# Substitutions in an antibody Fv against CheX

A helical glutamate, with glycines close by on either side, was the most distinctive residue of this site on chemotaxis protein CheX from a Planctomycetota bacterium. All structures were computer models, and the effects on binding were predicted from them rather than measured.

Target sequence: MIPHPFFEKFMASETFDVNMLNPFIKCTKDVFEKMARIQVQREGLKLKSDYLMDGRYSGIIGLAGAGSGSAIISLPDSLARTTVANMLYMEPEELSDDDIEDGVGELINMVAGAAKSSFSDTPFSFDISLPMVLKGVPGKYEVAHKAGVPCFEIKFSCFELGETFILEISIKSNN

Starting Fv: VH: EVQLVESGGGLVKPGGSLKLSCAASGFTFSEYQMSWVRQSPEKRLEWVATILAYSSYAYYPDSVKGRFTISRDNAKNTLYLQMSSLRSDDTAIYYCTRDIYIENPMEYWGQGTILTVSS VL: DIVVTQSPKFMSTSAGDRVSITCKARQDVRSFLNWYQQKPGQSPKLLIYRADTRHTGVPDRFTGSGSGTDFTLTISSVQSEDVADYFCQQDYKKPFTFGAGTKLELK

This is the structural model for those sequences.
Amino acid sequence: MIPHPFFEKFMASETFDVNMLNPFIKCTKDVFEKMARIQVQREGLKLKSDYLMDGRYSGIIGLAGAGSGSAIISLPDSLARTTVANMLYMEPEELSDDDIEDGVGELINMVAGAAKSSFSDTPFSFDISLPMVLKGVPGKYEVAHKAGVPCFEIKFSCFELGETFILEISIKSNN
Amino acid sequence: EVQLVESGGGLVKPGGSLKLSCAASGFTFSEYQMSWVRQSPEKRLEWVATILAYSSYAYYPDSVKGRFTISRDNAKNTLYLQMSSLRSDDTAIYYCTRDIYIENPMEYWGQGTILTVSS
Amino acid sequence: DIVVTQSPKFMSTSAGDRVSITCKARQDVRSFLNWYQQKPGQSPKLLIYRADTRHTGVPDRFTGSGSGTDFTLTISSVQSEDVADYFCQQDYKKPFTFGAGTKLELK
């Protein structure tokens, strides 16, 4: 399914549906373009059925309020390094491990923070937590989303670099 | 209601130092990136510094890099600009701004505080 | 530095007229071009961001357009309260540079 590219307004709903992902998709594209000068495109979307993380770095941010859940960005090593280097106007080899981790945390913070305004008039409105960043072997570590809450996995491609990354959104309304 | 109130401006001799403050209220300060923008007597606007919300990375134009330091105290809801090695061309009104870098750049501006650098 | 060049410097017009202010960037800034209004004695206020998106509360008579290097702010029917200085700004690449401003006056 391909979301409408100019969807600016959420329908009031107690059930989160795939059309509510549009603010996160837009904000991800905008953050990569503005902060790192990298154009990315949504390549795929599916409902996630396991907890396995497909990336070297996972930036995790909690969502809390009328809506609750998480947003996670997972990047391969090379894309994380290049993206953060661009954000900081540094060469990739100049980055410390801490720079990459902080940059990945900033990426998810900006994506979720920017998307927040699109949910403010819905039962899924939220504030964001401080991010956490996990570094692991792709496919060998897990981050559990709340059981019974859908987790949408959105795959993005960076054509310019030949890389892909994953954004995961899991959110419910707290009745 | 969002409020940004700058203070600390004044008259300083060339080579001097001064620290500006911006008291923020009406929003969750720690969630927002913040900037300083100055306006010269000729009405020219110049971006001076930005500090990010989470990582606190700071960015500067070459005109002030090495002389100015932006910082924030999220516990006090306060943004700072430490200025040193001041020059006459640093004379300006200094505005504090709240931005969401992607959606609402410099959405809210304070009233400004005046720095005059003159012998 | 990505210099942005704003024209005209001054504009004197009548109420109800349509006016346009241009902003040209030396390099591609995509859609990352903002417009600010500064009324006498006041701080700047955001009018338009991302080239064409009106900030909350900005009247429909203000329209932003353009992409890449050429941008325009149009006021479709100038009102007396629109007397102000107008500034464009690119925020695509650091340093985030402003235009020199356009002063709009009514006759």

H: and L: mark the antibody's heavy and light chains, and target residues have no prefix. Numbering is sequential along each chain and follows no antibody scheme.

In the starting model, CDR-H2 lay against that glutamate, E106, while the light chain met D30, E33, K34, R37 and Y89. Each mutant was built from and compared with the incumbent, the best design up to that point.

## H:Y57N

H:Y57N, in CDR-H2, left predicted binding essentially unchanged. The tyrosine had rested against L88 and hydrogen-bonded to the backbone of target D99. Asparagine kept only the L88 contact, suggesting that the hydrogen bond contributed little. The starting design remained the incumbent.

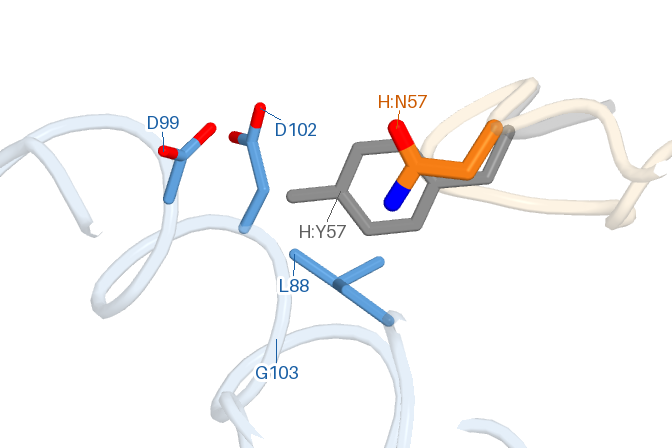
H:Y57N, with the old side chain in gray, the new one in orange and target residues L88, D99, D102 and G103 in blue. Dashes in these pictures mark polar contacts in a single prediction; the text counts only contacts that most of the models share.

## H:S55G

With H:S55G, also in CDR-H2, the Fv was predicted to bind much more weakly. Serine had hydrogen-bonded to E106 through both backbone and side chain. Glycine kept only the backbone bond, and neighbouring H:Y54 lost contact with N109. A hydroxyl is a good partner for a carboxylate, so its removal probably mattered, as may the added flexibility.

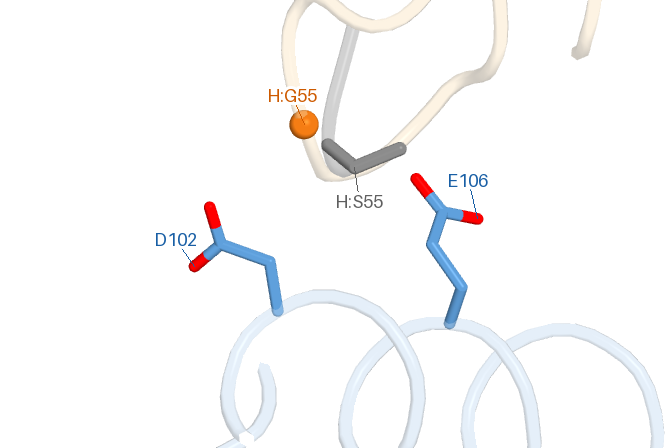
H:S55G beside target residues D102 and E106.

## H:Y54E, L:D91G and L:Y92F

Combining H:Y54E in CDR-H2 with L:D91G and L:Y92F in CDR-L3 greatly reduced predicted binding. In the incumbent, H:Y54 lay across G105, E106, N109 and P131, L:D91 formed a salt bridge with K34, and L:Y92 leaned on R37. The mutant could not be placed reliably on the target. A new negative charge near E106 and removal of the partner for K34 were both plausible causes.

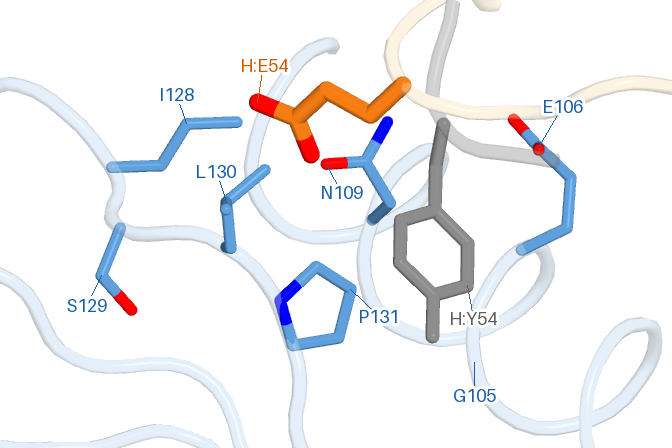
H:Y54E, laid onto the incumbent's pose, with target residues including G105, E106, N109 and P131.

## H:S55P

H:S55P was predicted to destabilize the complex severely. No dependable binding arrangement emerged, so the new contacts were unknown. Proline lacks both the hydroxyl and the backbone NH that serine could offer E106, and its ring may also have distorted the loop.

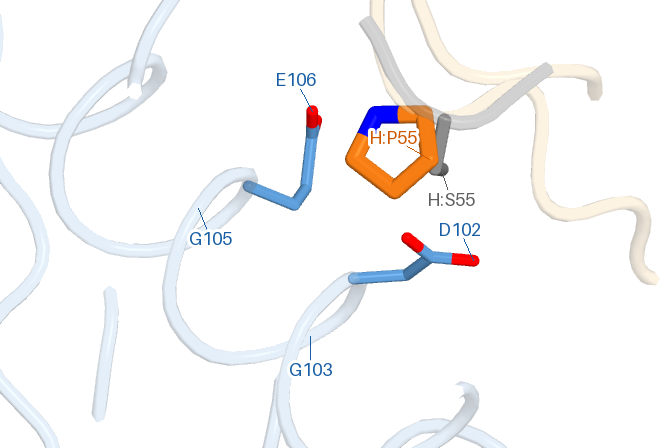
H:S55P with target residues D102, G103, G105 and E106.

## H:Y54K, H:S55T and L:R50K

The modelled interaction became much weaker when H:Y54K and H:S55T were joined by L:R50K in CDR-L2. These substitutions removed the ring lying against P131, added a methyl beside the hydroxyl that bonded E106, and replaced the arginine paired with D30. The mutant's placement was uncertain, and their separate effects could not be judged from it.

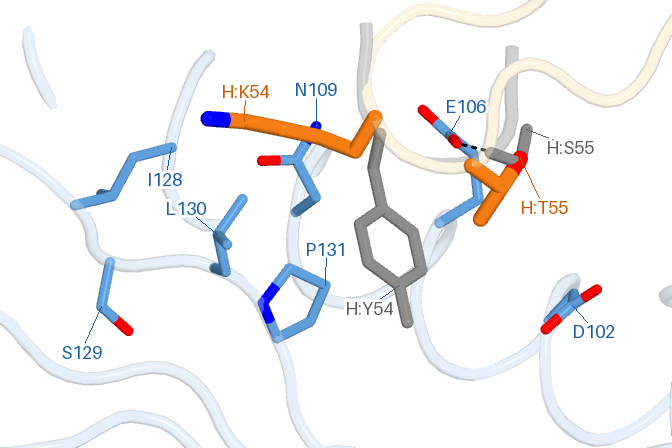
H:Y54K and H:S55T near target residues including D102, E106, N109 and P131.

## H:Y54K

On its own, H:Y54K sharply reduced predicted binding, again without a trustworthy model of the complex. It could therefore have accounted for the previous result, leaving H:S55T and L:R50K unresolved. Lysine might seem suited to the acidic surroundings, but the position apparently preferred a flat ring, which can lie close against a helix where a glycine such as G105 leaves room.

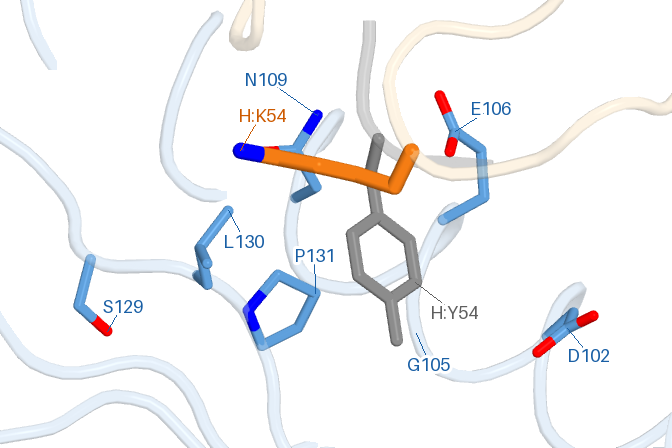
H:Y54K with target residues including D102, G105, E106 and P131.

## H:Y54E, H:Y59L and L:R50H

The mutant carrying H:Y54E, H:Y59L and L:R50H was predicted to bind more weakly. The Fv shifted, and H:E54 only grazed E106 and N109, where tyrosine had packed broadly. E106 also lost its contact with H:L52 and its bond to the H:S55 backbone.

Further along CDR-H2, H:L59 settled against L88 and Y89, whereas the tyrosine had scarcely reached the target. L:H50 gave up the D30 salt bridge but hydrogen-bonded to E33 and touched K34. These gains seemingly did not offset the losses around E106.

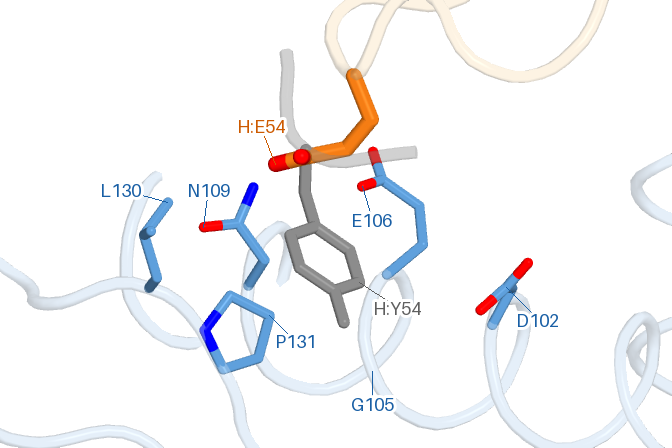
H:Y54E among target residues including G105, E106, N109 and P131.

## L:R50H

L:R50H alone made the modelled interaction far weaker. Arginine had formed a salt bridge with D30, though it also sat near the positive K26. A shorter, mostly neutral histidine would be unlikely to keep that bridge, but the model was too uncertain to show this. The contacts did not explain why the substitution fared worse alone than in the preceding combination.

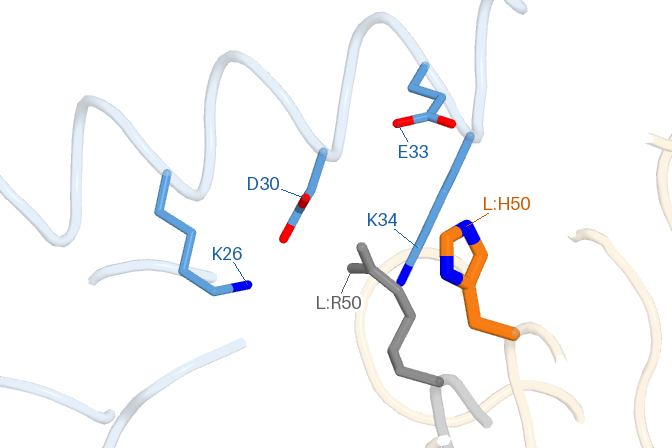
L:R50H with target residues K26, D30, E33 and K34.

## L:R50M, L:D91S and L:Y92N

Predicted binding stayed about the same with L:R50M, L:D91S and L:Y92N, and the incumbent was retained. Methionine made no lasting target contact. L:S91 and L:N92 made backbone hydrogen bonds to K34, replacing the K34 salt bridge and the packing against R37. Light-chain contacts with E33 and Y89 were also lost, while H:Y54 and H:S55 gained packing against D102. The original salt bridges at L:50 and L:91 thus appeared dispensable, at least in this combination.

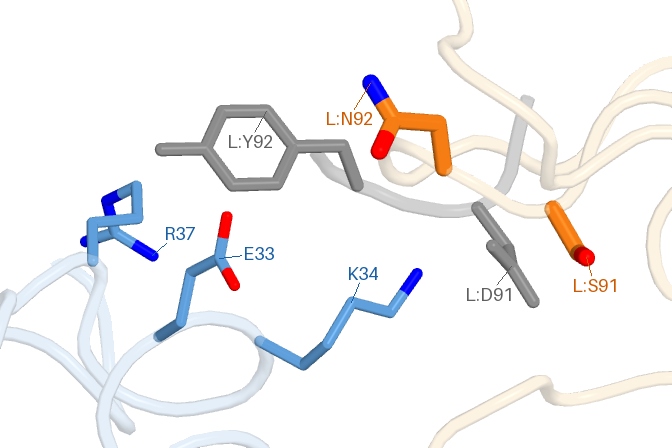
L:Y92N and L:D91S beside target residues E33, K34 and R37.

## H:Y57L

With H:Y57L, the Fv was predicted to bind much more tightly, and this mutant became the incumbent. Leucine kept the L88 contact and exchanged the hydrogen bond to target D99 for packing against D99 and D102. The Fv shifted, bringing H:L52 and H:Y59 onto L88 and H:S55 onto D102. An unfavourable approach of H:E31 to D127 disappeared, as did the salt bridge between L:R30 and E33.

Asparagine had also shortened this side chain, without benefit. The gain therefore probably reflected leucine's compact, nonpolar shape, which suited a hydrophobic cluster around L88.

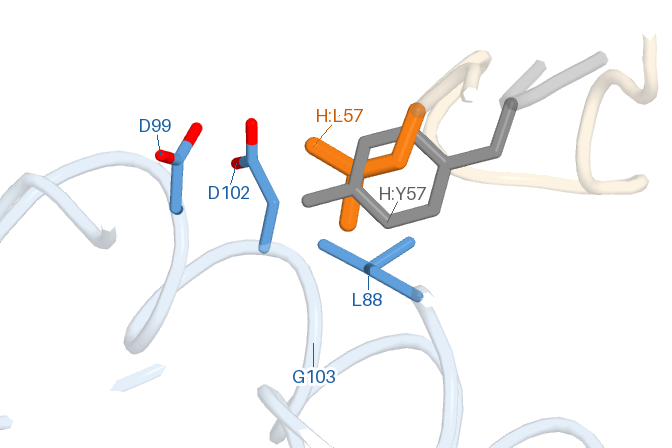
H:Y57L with target residues L88, D99, D102 and G103.

## H:S55N

H:S55N weakened the modelled interaction greatly. Serine had fitted against D102 and E106 and hydrogen-bonded to the latter, whereas asparagine merely brushed them. H:L52 also parted from L88, and H:L57 from target D99. Polarity alone was apparently insufficient, and the longer amide may not have fitted where the hydroxyl did.

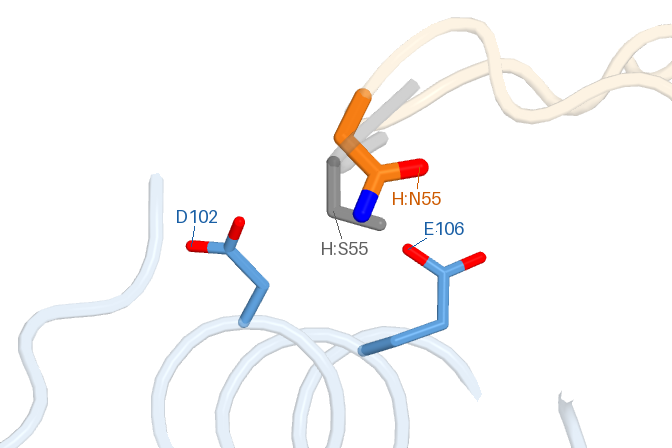
H:S55N next to target residues D102 and E106.

## H:Q33M, H:L52T and H:N104D

Together, H:Q33M in CDR-H1, H:L52T in CDR-H2 and H:N104D in CDR-H3 were predicted to destabilize the complex substantially. H:M33 lost glutamine's marginal contact with M35, and H:D104 lost the hydrogen bond to Y89. H:T52 gained a hydrogen bond to E106 but no longer reached L88. As the Fv moved, H:Y59 also left L88, and H:L57 left target D99 and D102. Disruption of the cluster around L88 was a plausible cause, though no single substitution could be blamed.

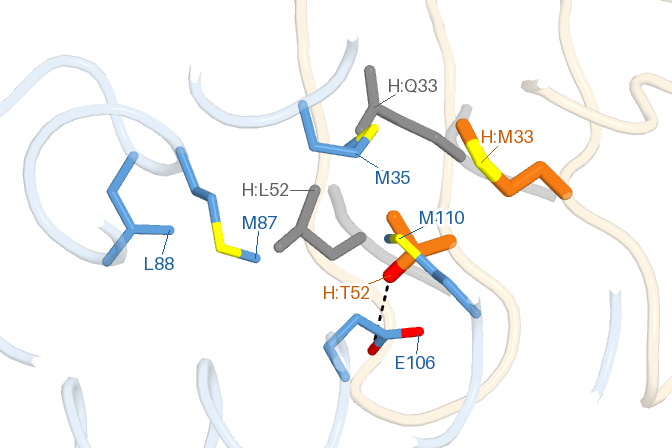
H:L52T and H:Q33M with target residues M35, M87, L88, E106 and M110.

## H:Y59F

Predicted binding fell steeply with H:Y59F. Tyrosine had contacted both L88 and Y89, while phenylalanine kept only L88. Elsewhere, H:L52 lost L88, H:L57 lost target D99, and H:Y101 lost its hydrogen bond to the G113 backbone. The hydroxyl may have helped seat the Fv, although it had shown no hydrogen bond to the target that would explain so large an effect.

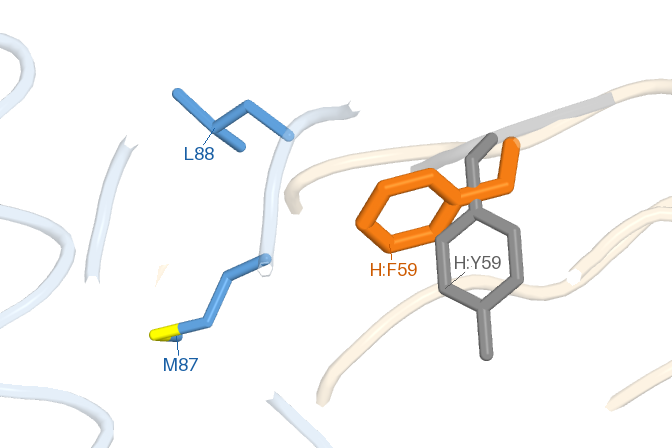
H:Y59F near target residues M87 and L88, with the old binder laid onto the new pose.

## H:D99N

H:D99N, in CDR-H3, improved predicted binding and was carried forward with H:Y57L in the new incumbent. Neither side chain made a persistent target contact. Elsewhere, L:R30 regained its salt bridge with E33, and H:I102 lost contact with V31. Removing a negative charge might have helped near an acidic surface or altered the loop's shape, but the contacts offered no direct explanation.

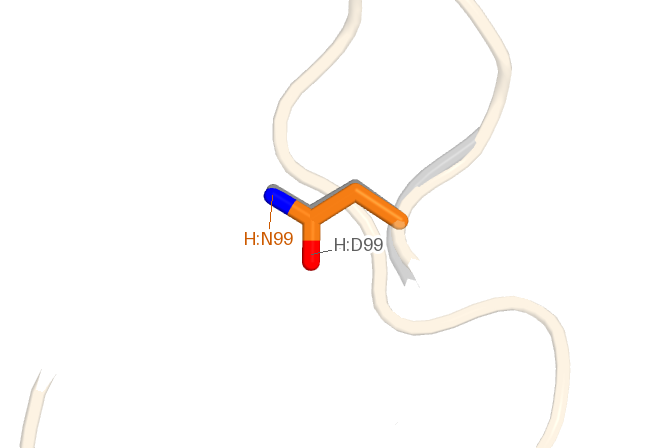
H:D99N, with no target residue close enough to be drawn.

## H:Y101H, H:N104Y and L:R50S

The CDR-H3 substitutions H:Y101H and H:N104Y, together with L:R50S, gave a mutant predicted to bind far more weakly. H:H101 lay against G113 and A114 but lacked tyrosine's hydrogen bonds to their backbone. H:Y104 traded the Y89 hydrogen bond for bonds to the M35 and M87 backbone and packing against M35 and Y89. L:S50 removed a positive charge near K34 and made no stable contact, and L:R30 lost its salt bridge. The missing bonds at H:101 may have outweighed the apparent gains, but that substitution was not tested alone.

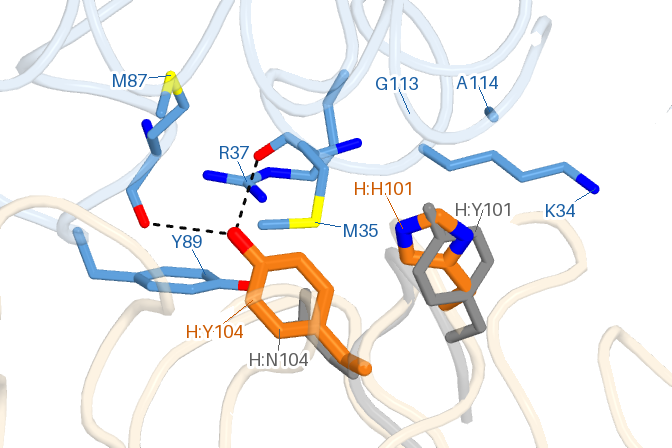
H:N104Y and H:Y101H with target residues including M35, M87, Y89, G113 and A114.

## H:L52F, H:A53T and L:K93G

H:L52F and H:A53T in CDR-H2, with L:K93G in CDR-L3, were predicted to stabilize the complex, and all three entered the incumbent. Phenylalanine kept the L88 and E106 contacts and also reached M35 and M87, whose flexible, sulfur-containing side chains suit aromatic rings. Threonine retained the backbone bond to E106 and added side-chain hydrogen bonds to E106 and N109. Next to it, H:Y54 gained bonds to the backbone of D102 and E106.

Position L:93 only skimmed Y89 before and after. The contacts pointed to the heavy-chain pair, although the individual contributions were not separated.

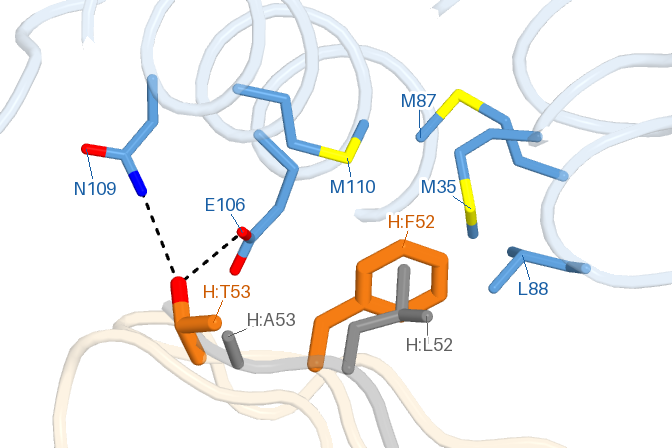
H:L52F and H:A53T with target residues M35, M87, L88, E106, N109 and M110.

## H:T53I, H:Y54N and H:Y101L

The modelled interaction got weaker with H:T53I, H:Y54N and H:Y101L. Isoleucine kept the backbone bond to E106 and touched N109, but lost threonine's side-chain hydrogen bonds. H:N54 contacted D102 and kept its own backbone bond to E106, yet no longer covered G105, N109, L130 or P131. H:L101 hardly reached A114. H:S55 also lost its bonds to E106, while H:S56 gained one to D102. The cost probably came from some mixture of lost hydrogen bonds and lost aromatic packing.

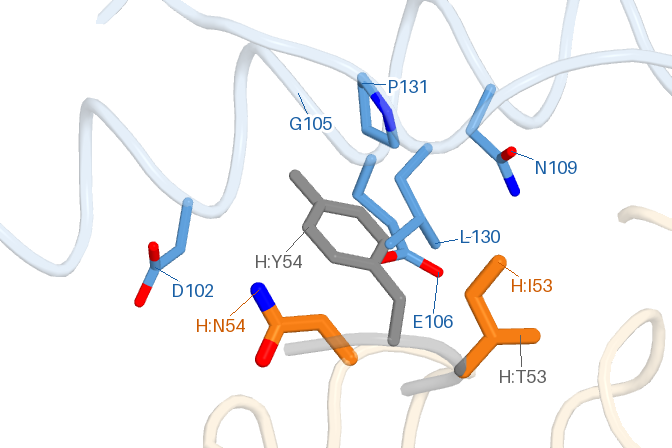
H:Y54N and H:T53I with target residues D102, G105, E106, N109, L130 and P131.

## The resulting design

The best design carried H:L52F, H:A53T, H:Y57L, H:D99N and L:K93G. It was predicted to bind much more tightly than the starting Fv, and its interface was modelled with confidence.

Final Fv: VH: EVQLVESGGGLVKPGGSLKLSCAASGFTFSEYQMSWVRQSPEKRLEWVATIFTYSSLAYYPDSVKGRFTISRDNAKNTLYLQMSSLRSDDTAIYYCTRNIYIENPMEYWGQGTILTVSS VL: DIVVTQSPKFMSTSAGDRVSITCKARQDVRSFLNWYQQKPGQSPKLLIYRADTRHTGVPDRFTGSGSGTDFTLTISSVQSEDVADYFCQQDYGKPFTFGAGTKLELK

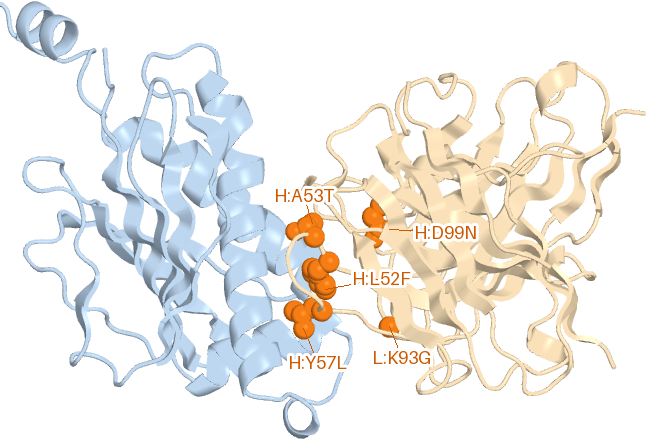
The whole final complex, with the target in pale blue, the binder in pale orange and side chains that differ from the start as orange spheres.

## What the predictions favoured

The predictions favoured a CDR-H2 that surrounded E106 with backbone hydrogen bonds and small hydroxyl side chains, namely serine at H:55 and, less certainly, threonine at H:53. Between them, tyrosine at H:54 covered the surface formed by G105, N109, L130 and P131. The patch around L88 favoured leucine at H:57 and tyrosine at H:59, and accommodated phenylalanine at H:52 against M35 and M87.

In CDR-H3, neutral asparagine was preferred to aspartate at H:99. The best model also kept H:Y101 bonded to the G113 and A114 backbone, H:E103 paired with K34, and H:N104 bonded to Y89, though none was tested individually. The light chain covered E33, K34, R37 and Y89, and its original salt bridges at L:50 and L:91 appeared replaceable in the right combination.

The predictions argued against glycine, proline or asparagine at H:55, lysine at H:54, phenylalanine at H:59 and histidine at L:50. Combinations that replaced the tyrosine at H:54 or H:101 also consistently reduced predicted binding.